Biochemist: The target is the intracellular proteinase inhibitor BsuPI domain-containing protein from Marinococcus.

Target sequence: MAVKKWLAAVIACFCIFPAGCGSEQAEESSPGTLEASMEENTWTLSGTLDTENNTWHLEFENTGNEEMKLNFQDGQEAEVIVKKEDDSETVYVYSEGKVFTQAEKSVEVSPGNKRRWDGELDADLLDPENSYQAEFQMLAENLDSPVLDTSKNP

Starting minibinder: SISFKLYGKERKIMKLIDKAKPYDVRLNFEPIKEDPGRAIIIIELKNEEDYEMLAEVMELLEEFEQ

Predicted structure:
Amino acid sequence: MAVKKWLAAVIACFCIFPAGCGSEQAEESSPGTLEASMEENTWTLSGTLDTENNTWHLEFENTGNEEMKLNFQDGQEAEVIVKKEDDSETVYVYSEGKVFTQAEKSVEVSPGNKRRWDGELDADLLDPENSYQAEFQMLAENLDSPVLDTSKNP
Amino acid sequence: SISFKLYGKERKIMKLIDKAKPYDVRLNFEPIKEDPGRAIIIIELKNEEDYEMLAEVMELLEEFEQ
Repeated sequence: MAVKKWLAAVIACFCIFPAGCGSEQAEESSPGTLEASMEENTWTLSGTLDTENNTWHLEFENTGNEEMKLNFQDGQEAEVIVKKEDDSETVYVYSEGKVFTQAEKSVEVSPGNKRRWDGELDADLLDPENSYQAEFQMLAENLDSPVLDTSKNP
Repeated sequence: SISFKLYGKERKIMKLIDKAKPYDVRLNFEPIKEDPGRAIIIIELKNEEDYEMLAEVMELLEEFEQ
């Protein structure tokens, strides 16, 4: 039964994101934009939430000299969770209402190349009077499914 | 085998189950303890070479994503 393998990945996305694997930065760039990034020896991961346009982006880049593989347990390659900053109420989960194939897959990213995920939130999910944080996860288990958290800022 | 993972509100998943009853599929419902009222379902084609059934299942899944 393949069901139990990917259930662990889905549940981990909702419960706990471990911090401290690699270098994580949250940087403020423009009004209404939340950002976080991680830089490793041979790759980077960057996430942004634009609260004015209700869009998000997650980007992996192979910064090394060799082909990299991203090993996914199923068709879900990314997860994005947006929470209210003051009470941690979840207001958006990317995977909710989506369909993913249940087959393991590997994606190869050549040196200098990128893999990008994008999404949009319904316009009424974000209240301009609230502050938010975003958690992005690339579900590449061979890289320990790294997590970005925009709540880390100056 | 050919399987699909879906996550969402339990009521929406129950409606999907009802619509999938005439199809030649296996349905595996898995409740999520940490998220009551939401659940995961796995839809598996019993015959992965039945391309007509695959097409019907994919049409049903597109309705779910709406």

How does the starting design sit?

Structural biologist: Its first strand runs along a target loop, with binder Ser3, Lys5 and Tyr7 making backbone hydrogen bonds to target Gln102, Phe100 and Gly97, respectively. The binder's second helix lies against target Gly97, Lys98 and Val99. Both the structures and the effects on binding are predictions, not measurements, and may be mistaken.

Biochemist: The first mutant makes two binder substitutions, Arg38Leu and Glu65Gln. Arg38 forms a salt bridge with target Glu96, while Glu65 packs against target Lys98 and Val99 and hydrogen bonds to the Val99 backbone. What happens?

Structural biologist: Predicted affinity decreases, and no reliable pose emerges. Leucine cannot form the salt bridge and glutamine lacks glutamate's charge, so either could be responsible.

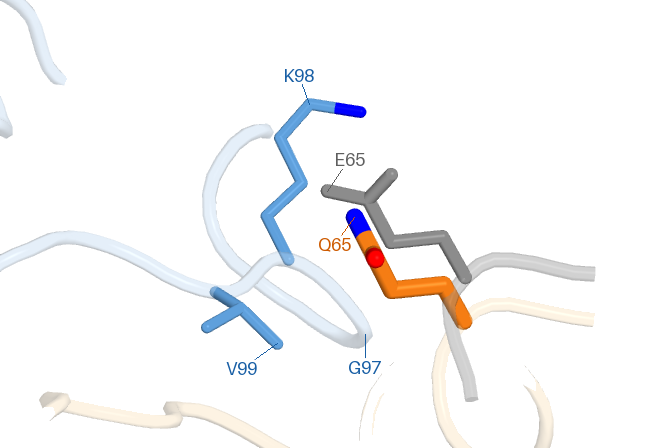
Glu65Gln near target Gly97, Lys98 and Val99, with the old side chain gray, the new one orange and target residues blue. Only one of the repeated predictions is pictured each time, with dashes for its possible hydrogen bonds; the text counts only contacts that most of the models share.

Biochemist: What about Leu16Met, Glu30Met and Glu65Ile? Of these, only Glu65 has steady contact with the target.

Structural biologist: This mutant is less likely to bind, by the model, and its placement is uncertain. Isoleucine's side chain cannot hydrogen bond to target Val99, which may contribute, though the other substitutions could matter too.

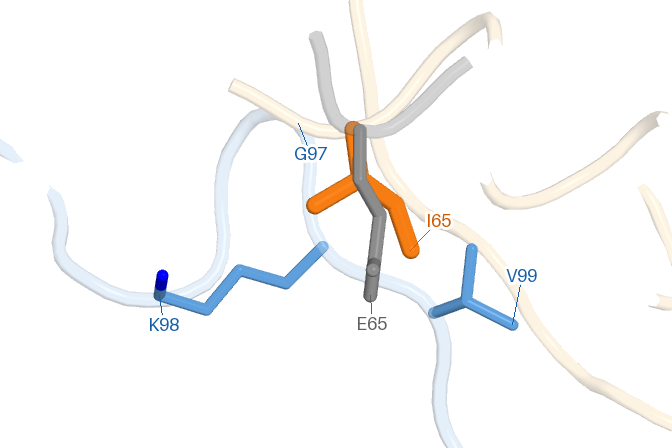
Glu65Ile, overlaid on the earlier pose, near target Gly97, Lys98 and Val99.

Biochemist: And Lys5Pro, Arg26Ala and Glu65Asn? Besides its backbone bond, Lys5 makes a salt bridge with target Asp74, hydrogen bonds to target Gln76 and packs on target Phe100 and Gln102. Arg26 has no lasting contact, and Glu65 binds the loop as before.

Structural biologist: Predicted binding is greatly reduced, with no dependable pose. Proline lacks both lysine's charge and the backbone NH used in strand pairing, making it a plausible but unproven culprit.

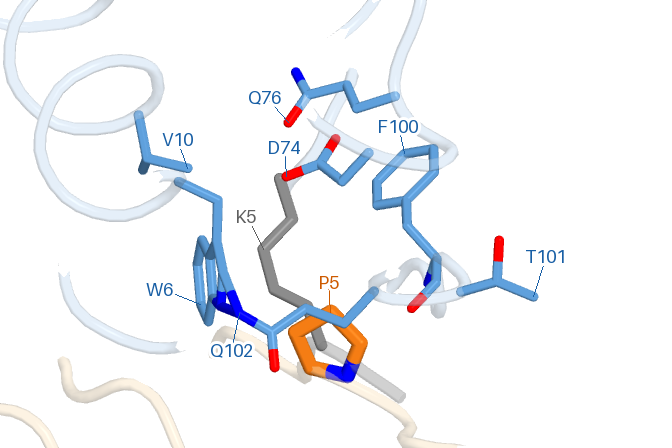
Lys5Pro, overlaid on the earlier pose, with target residues including Asp74, Gln76, Phe100 and Gln102.

Biochemist: Next is Tyr7Met alone. The tyrosine rests against target Glu96 and bonds through its backbone to target Gly97.

Structural biologist: Predicted affinity increases greatly, and this becomes the reference, the best design so far on which further mutants are built. Met7 keeps the backbone bond and packs on target Ser95, while binder Lys9 now packs on target Glu96. A slender, flexible side chain probably fits here better than a rigid ring.

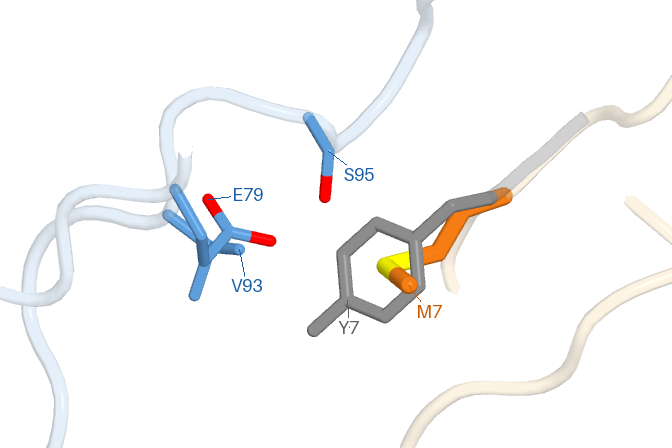
Tyr7Met, with the old binder overlaid on the new pose, near target Glu79, Val93 and Ser95.

Biochemist: How about Ser3Asp, Leu6Ile and Glu65Asp? Ser3 pairs with and packs on target Gln102, Leu6 touches target Val99, and Glu65 both touches and hydrogen bonds to that valine.

Structural biologist: The combination is predicted to be strongly deleterious, and the binder cannot be placed reliably. Asp65 may be too short to reach the target backbone, but the new charge at position 3 or the branching at 6 could also interfere.

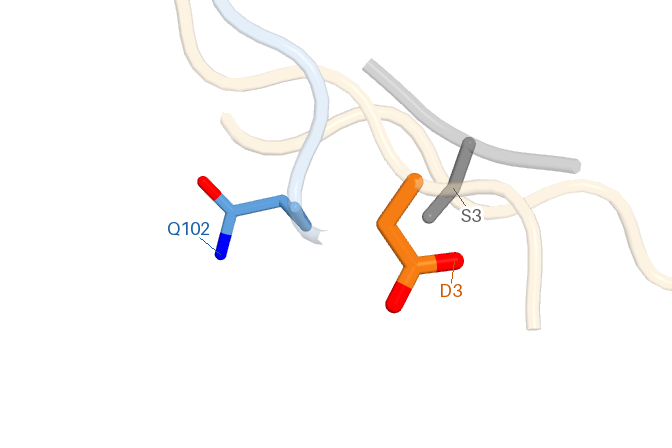
Ser3Asp beside target Gln102.

Biochemist: Take Ser3Ala, Leu6Met and Lys12Arg. Ser3 and Leu6 meet target Gln102 and Val99 as before, and Lys12 has no steady partner.

Structural biologist: Predicted binding is improved, so all three enter the reference. Ala3 and Met6 preserve the old contacts, and Arg12 grazes target Gly97. Binder Met7 gains packing on target Val93, although binder Phe4, Lys5 and Lys9 lose packing on target Thr101, Gln102 and Glu96, respectively. This mutant alone cannot show which substitution helps.

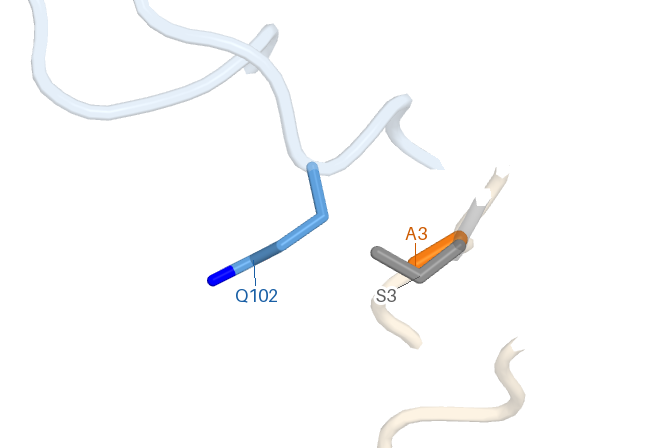
Ser3Ala beside target Gln102.

Biochemist: What does the reversal, Ala3Ser, do by itself? Ala3 packs on target Gln102 and shares a backbone hydrogen bond with it.

Structural biologist: It is expected to reduce affinity sharply. Serine keeps both interactions, so the local contacts do not explain it. Elsewhere, binder Met7 loses target Val93, while binder Phe4 regains target Thr101 and binder Lys9 gains a backbone hydrogen bond to target Glu96. Alanine evidently matters, perhaps by subtly changing how the strand sits.

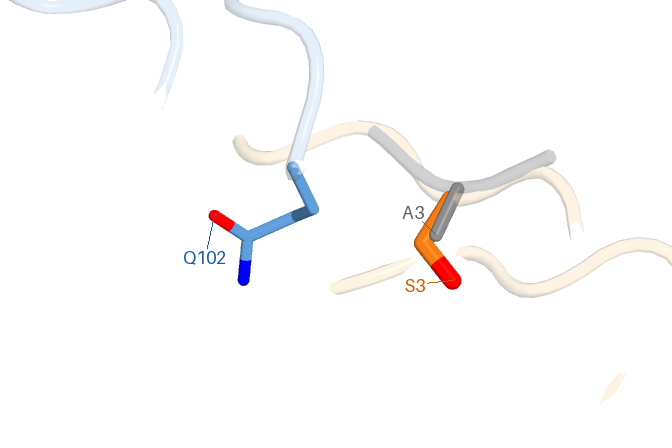
Ala3Ser beside target Gln102.

Biochemist: And Ile2Leu, at a first-strand position without steady target contact?

Structural biologist: Predicted affinity decreases. Leucine makes no lasting contact either, so the cause may be internal: isoleucine, branched at its beta carbon, generally suits strands better.

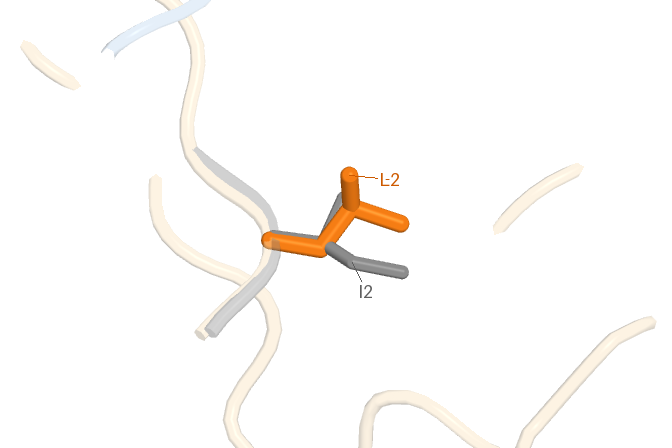
Ile2Leu, with no target residue close enough to show.

Biochemist: Now Ala3Leu, Gly8Glu and Phe64Ile. Ala3 pairs with target Gln102, Gly8 just brushes target Glu96, and Phe64 lies against target Gly97.

Structural biologist: By the model, this mutant is much less likely to bind, and it has no convincing pose. Leu3 could crowd the strand, Glu8 could repel target Glu96, and Ile64 lacks a flat ring to cover the glycine. Their effects cannot be separated.

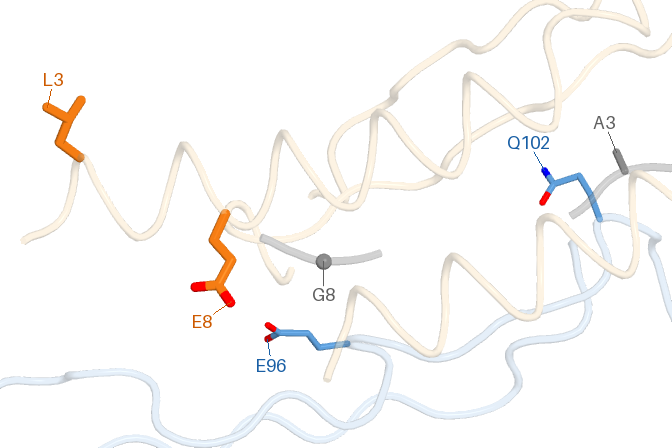
Ala3Leu and Gly8Glu, overlaid on the earlier pose, near target Gln102 and Glu96.

Biochemist: What of Met6Leu with Glu65Met? Both old residues pack on target Val99, and Glu65 also bonds to its backbone and touches target Lys98.

Structural biologist: Predicted binding is reduced. Both new residues still touch target Val99, and binder Ile42 gains packing on target Gln102, but position 65 loses its hydrogen bond and its contact with target Lys98. Those losses may account for the result.

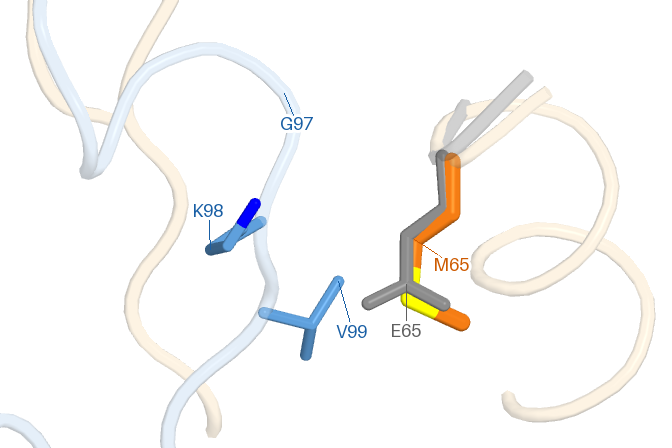
Glu65Met near target Gly97, Lys98 and Val99.

Biochemist: And Glu65Met alone, replacing that same glutamate against target Lys98 and Val99?

Structural biologist: It is predicted to be deleterious as well, with the same contacts lost and gained. Glu65Met is therefore enough to lower predicted affinity in this reference, without Met6Leu.

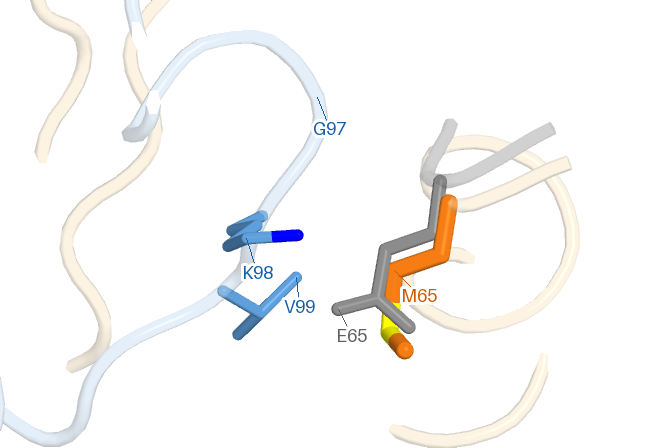
The single substitution Glu65Met near target Gly97, Lys98 and Val99.

Biochemist: Consider Ile41Gly in the third strand and Tyr51Pro in the second helix. Neither old residue touches the target consistently.

Structural biologist: Predicted binding is essentially unchanged, and the reference stays. Both positions remain off the interface. Binder Met7 loses target Val93 but gains a backbone bond to target Lys98, and binder Lys9 and Arg38 gain hydrogen bonds to target Glu96 and Ser95, respectively. These shifts may offset each other. Glycine and proline can destabilize a fold, though, which this result does not rule out.

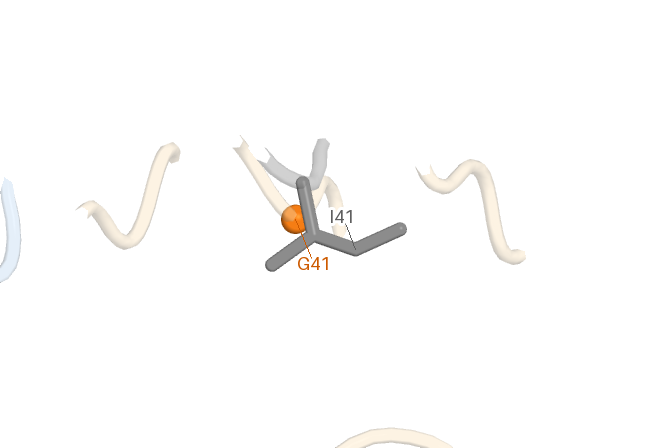
Ile41Gly, with no target residue close enough to show.

Biochemist: What about Lys9Gly with Glu65Asp? Lys9 lightly touches target Glu96, and Glu65 holds target Lys98 and Val99.

Structural biologist: Predicted affinity falls steeply, leaving no trustworthy pose. Aspartate keeps the charge but shortens the reach, while glycine may loosen the strand and removes a positive charge near target Glu96. Either could contribute.

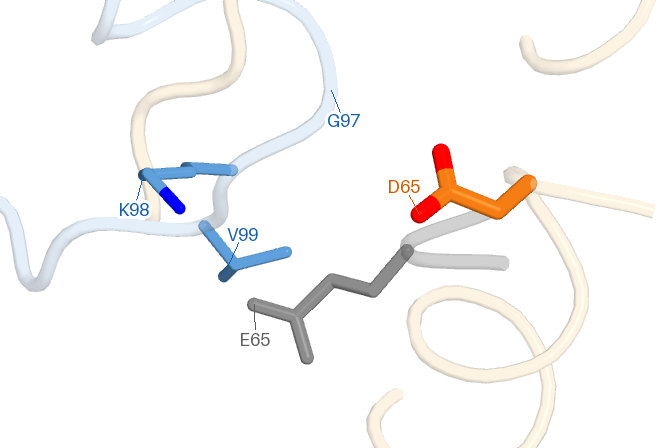
Glu65Asp, overlaid on the earlier pose, near target Gly97, Lys98 and Val99.

Biochemist: Then Phe4Ile, Arg12Thr and Glu65Gln? Phe4 packs on target Val99, Arg12 skims target Gly97, and Glu65 has the same contacts.

Structural biologist: Together they are expected to reduce affinity greatly, and the binding position is unresolved. Smaller Ile4 may cover the valine less well, and threonine tends to suit helices poorly, so Gln65 cannot be singled out.

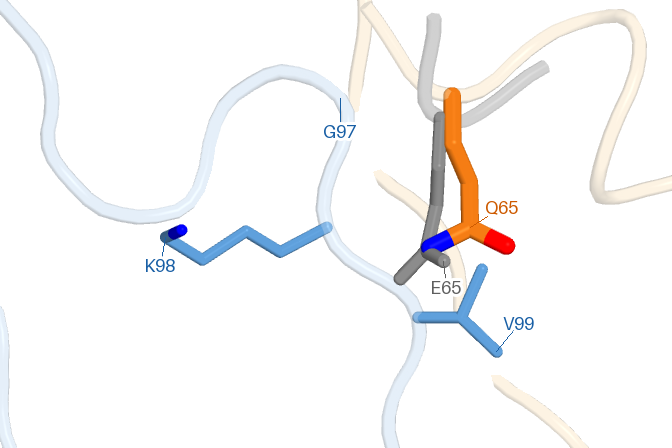
Glu65Gln near target Gly97, Lys98 and Val99.

Biochemist: How do Glu10Lys and Glu62Lys fare? There is one glutamate in each helix, neither in steady contact with the target.

Structural biologist: The pair is expected to enhance affinity, and both join the reference. Neither lysine makes a lasting contact, but binder Lys5 gains packing on target Gln76, and binder Ile42 on target Gln102. The target is rich in acidic residues, so a less negative binder may be repelled less. The individual contributions are unknown.

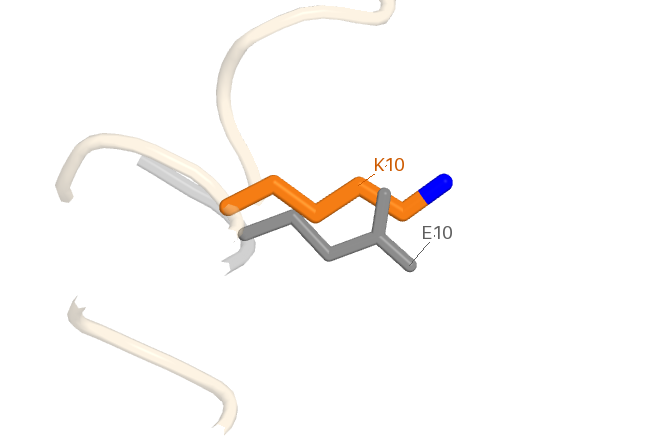
Glu10Lys, with no target residue close enough to show.

Biochemist: What does Glu65Met do in this background? Here Glu65 packs on target Val99 and bonds to its backbone.

Structural biologist: This time it is predicted to be about neutral, so the reference keeps glutamate. Met65 retains the packing without the hydrogen bond, and binder Lys5 loses its packing on target Gln76. The bond thus seems dispensable here. Perhaps the substitution costs less because Glu65 no longer packs on target Lys98 in this reference.

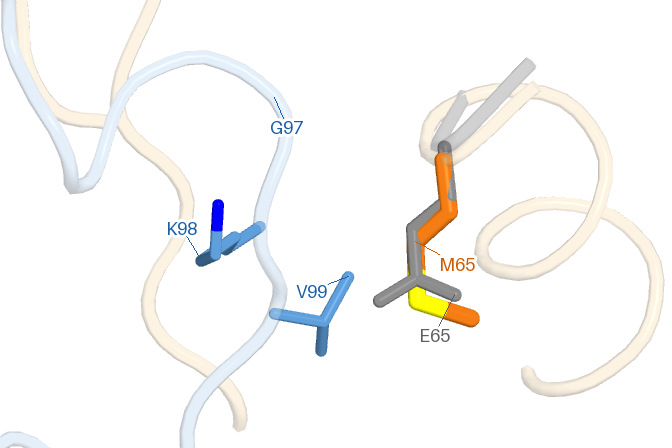
Glu65Met in the lysine-substituted binder, near target Gly97, Lys98 and Val99.

Biochemist: And Phe64Ile with Glu65His? The old residues sit against target Gly97 and Val99, respectively.

Structural biologist: Predicted binding is substantially reduced. Ile64 has no steady contact, and His65 leaves target Val99 for Gly97, which binder Met6 now also touches. Binder Lys5, Met7 and Arg38 lose packing on target Gln76, Ser95 and Val93, respectively. The helix probably no longer holds the loop as well, though either substitution could be the cause.

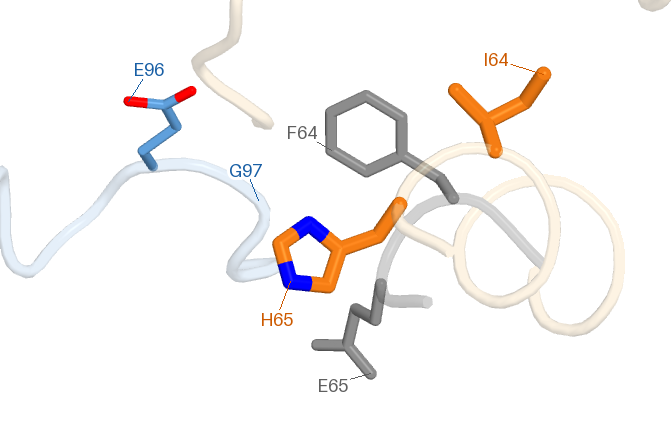
Glu65His and Phe64Ile, with the old binder overlaid on the new pose, near target Glu96 and Gly97.

Biochemist: What about Leu61Lys with Glu65Trp? Both old residues pack on target Val99, with Glu65 adding its hydrogen bond.

Structural biologist: The model makes this mutant far less likely to bind. The pose shifts, Lys61 loses contact, and Trp65 touches target Val99 without the bond. Binder Met6, Arg38 and Phe64 gain packing on target Gly97, Glu96 and Lys98, respectively, while binder Met7, Arg38 and Ile42 lose it on target Ser95, Val93 and Gln102. Charge and bulk beside the valine may together disrupt its hydrophobic surroundings.

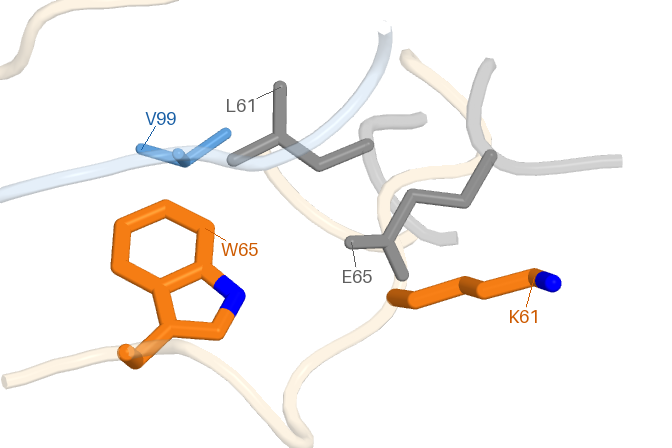
Glu65Trp and Leu61Lys, with the old binder overlaid on the new pose, near target Val99.

Biochemist: Which design is best overall?

Structural biologist: The one carrying Ser3Ala, Leu6Met, Tyr7Met, Glu10Lys, Lys12Arg and Glu62Lys. Its predicted affinity is far higher than at the start, and its interface is modelled with confidence.

Final sequence: SIAFKMMGKKRRIMKLIDKAKPYDVRLNFEPIKEDPGRAIIIIELKNEEDYEMLAEVMELLKEFEQ

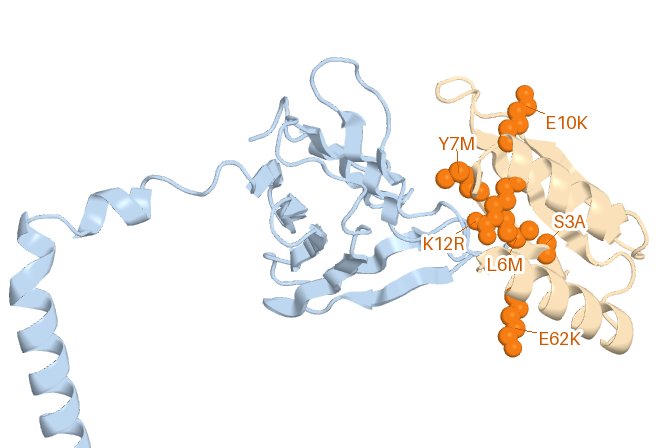
The final complex, with the target pale blue, the binder pale orange and side chains that differ from the start as orange spheres.

Biochemist: So what does this target want from a binder?

Structural biologist: The predictions favor a strand whose backbone pairs with target Gly97, Phe100 and Gln102. The clearest preferences are alanine over serine at binder position 3, methionine over tyrosine at 7, where it meets target Val93, Ser95 and Glu96, and isoleucine over leucine at 2.

The best design also surrounds target Val99 with hydrophobic Phe4, Met6 and Leu61, covers target Gly97 with Phe64, and sets Ile42 against target Gln102. Its positive Lys5 and Arg38 pair with target Asp74 and Glu96. None of these was changed alone, so their individual importance is less certain.

At binder position 65, the predictions favor keeping glutamate to bond with the target Val99 backbone, with methionine tolerated only alongside Lys10 and Lys62, a pair favored in its own right. On the evidence of combined substitutions, they argue against proline in the pairing strand, bulk or negative charge at 3, lysine at 61, losing the ring at 64, and short, branched or aromatic side chains at 65.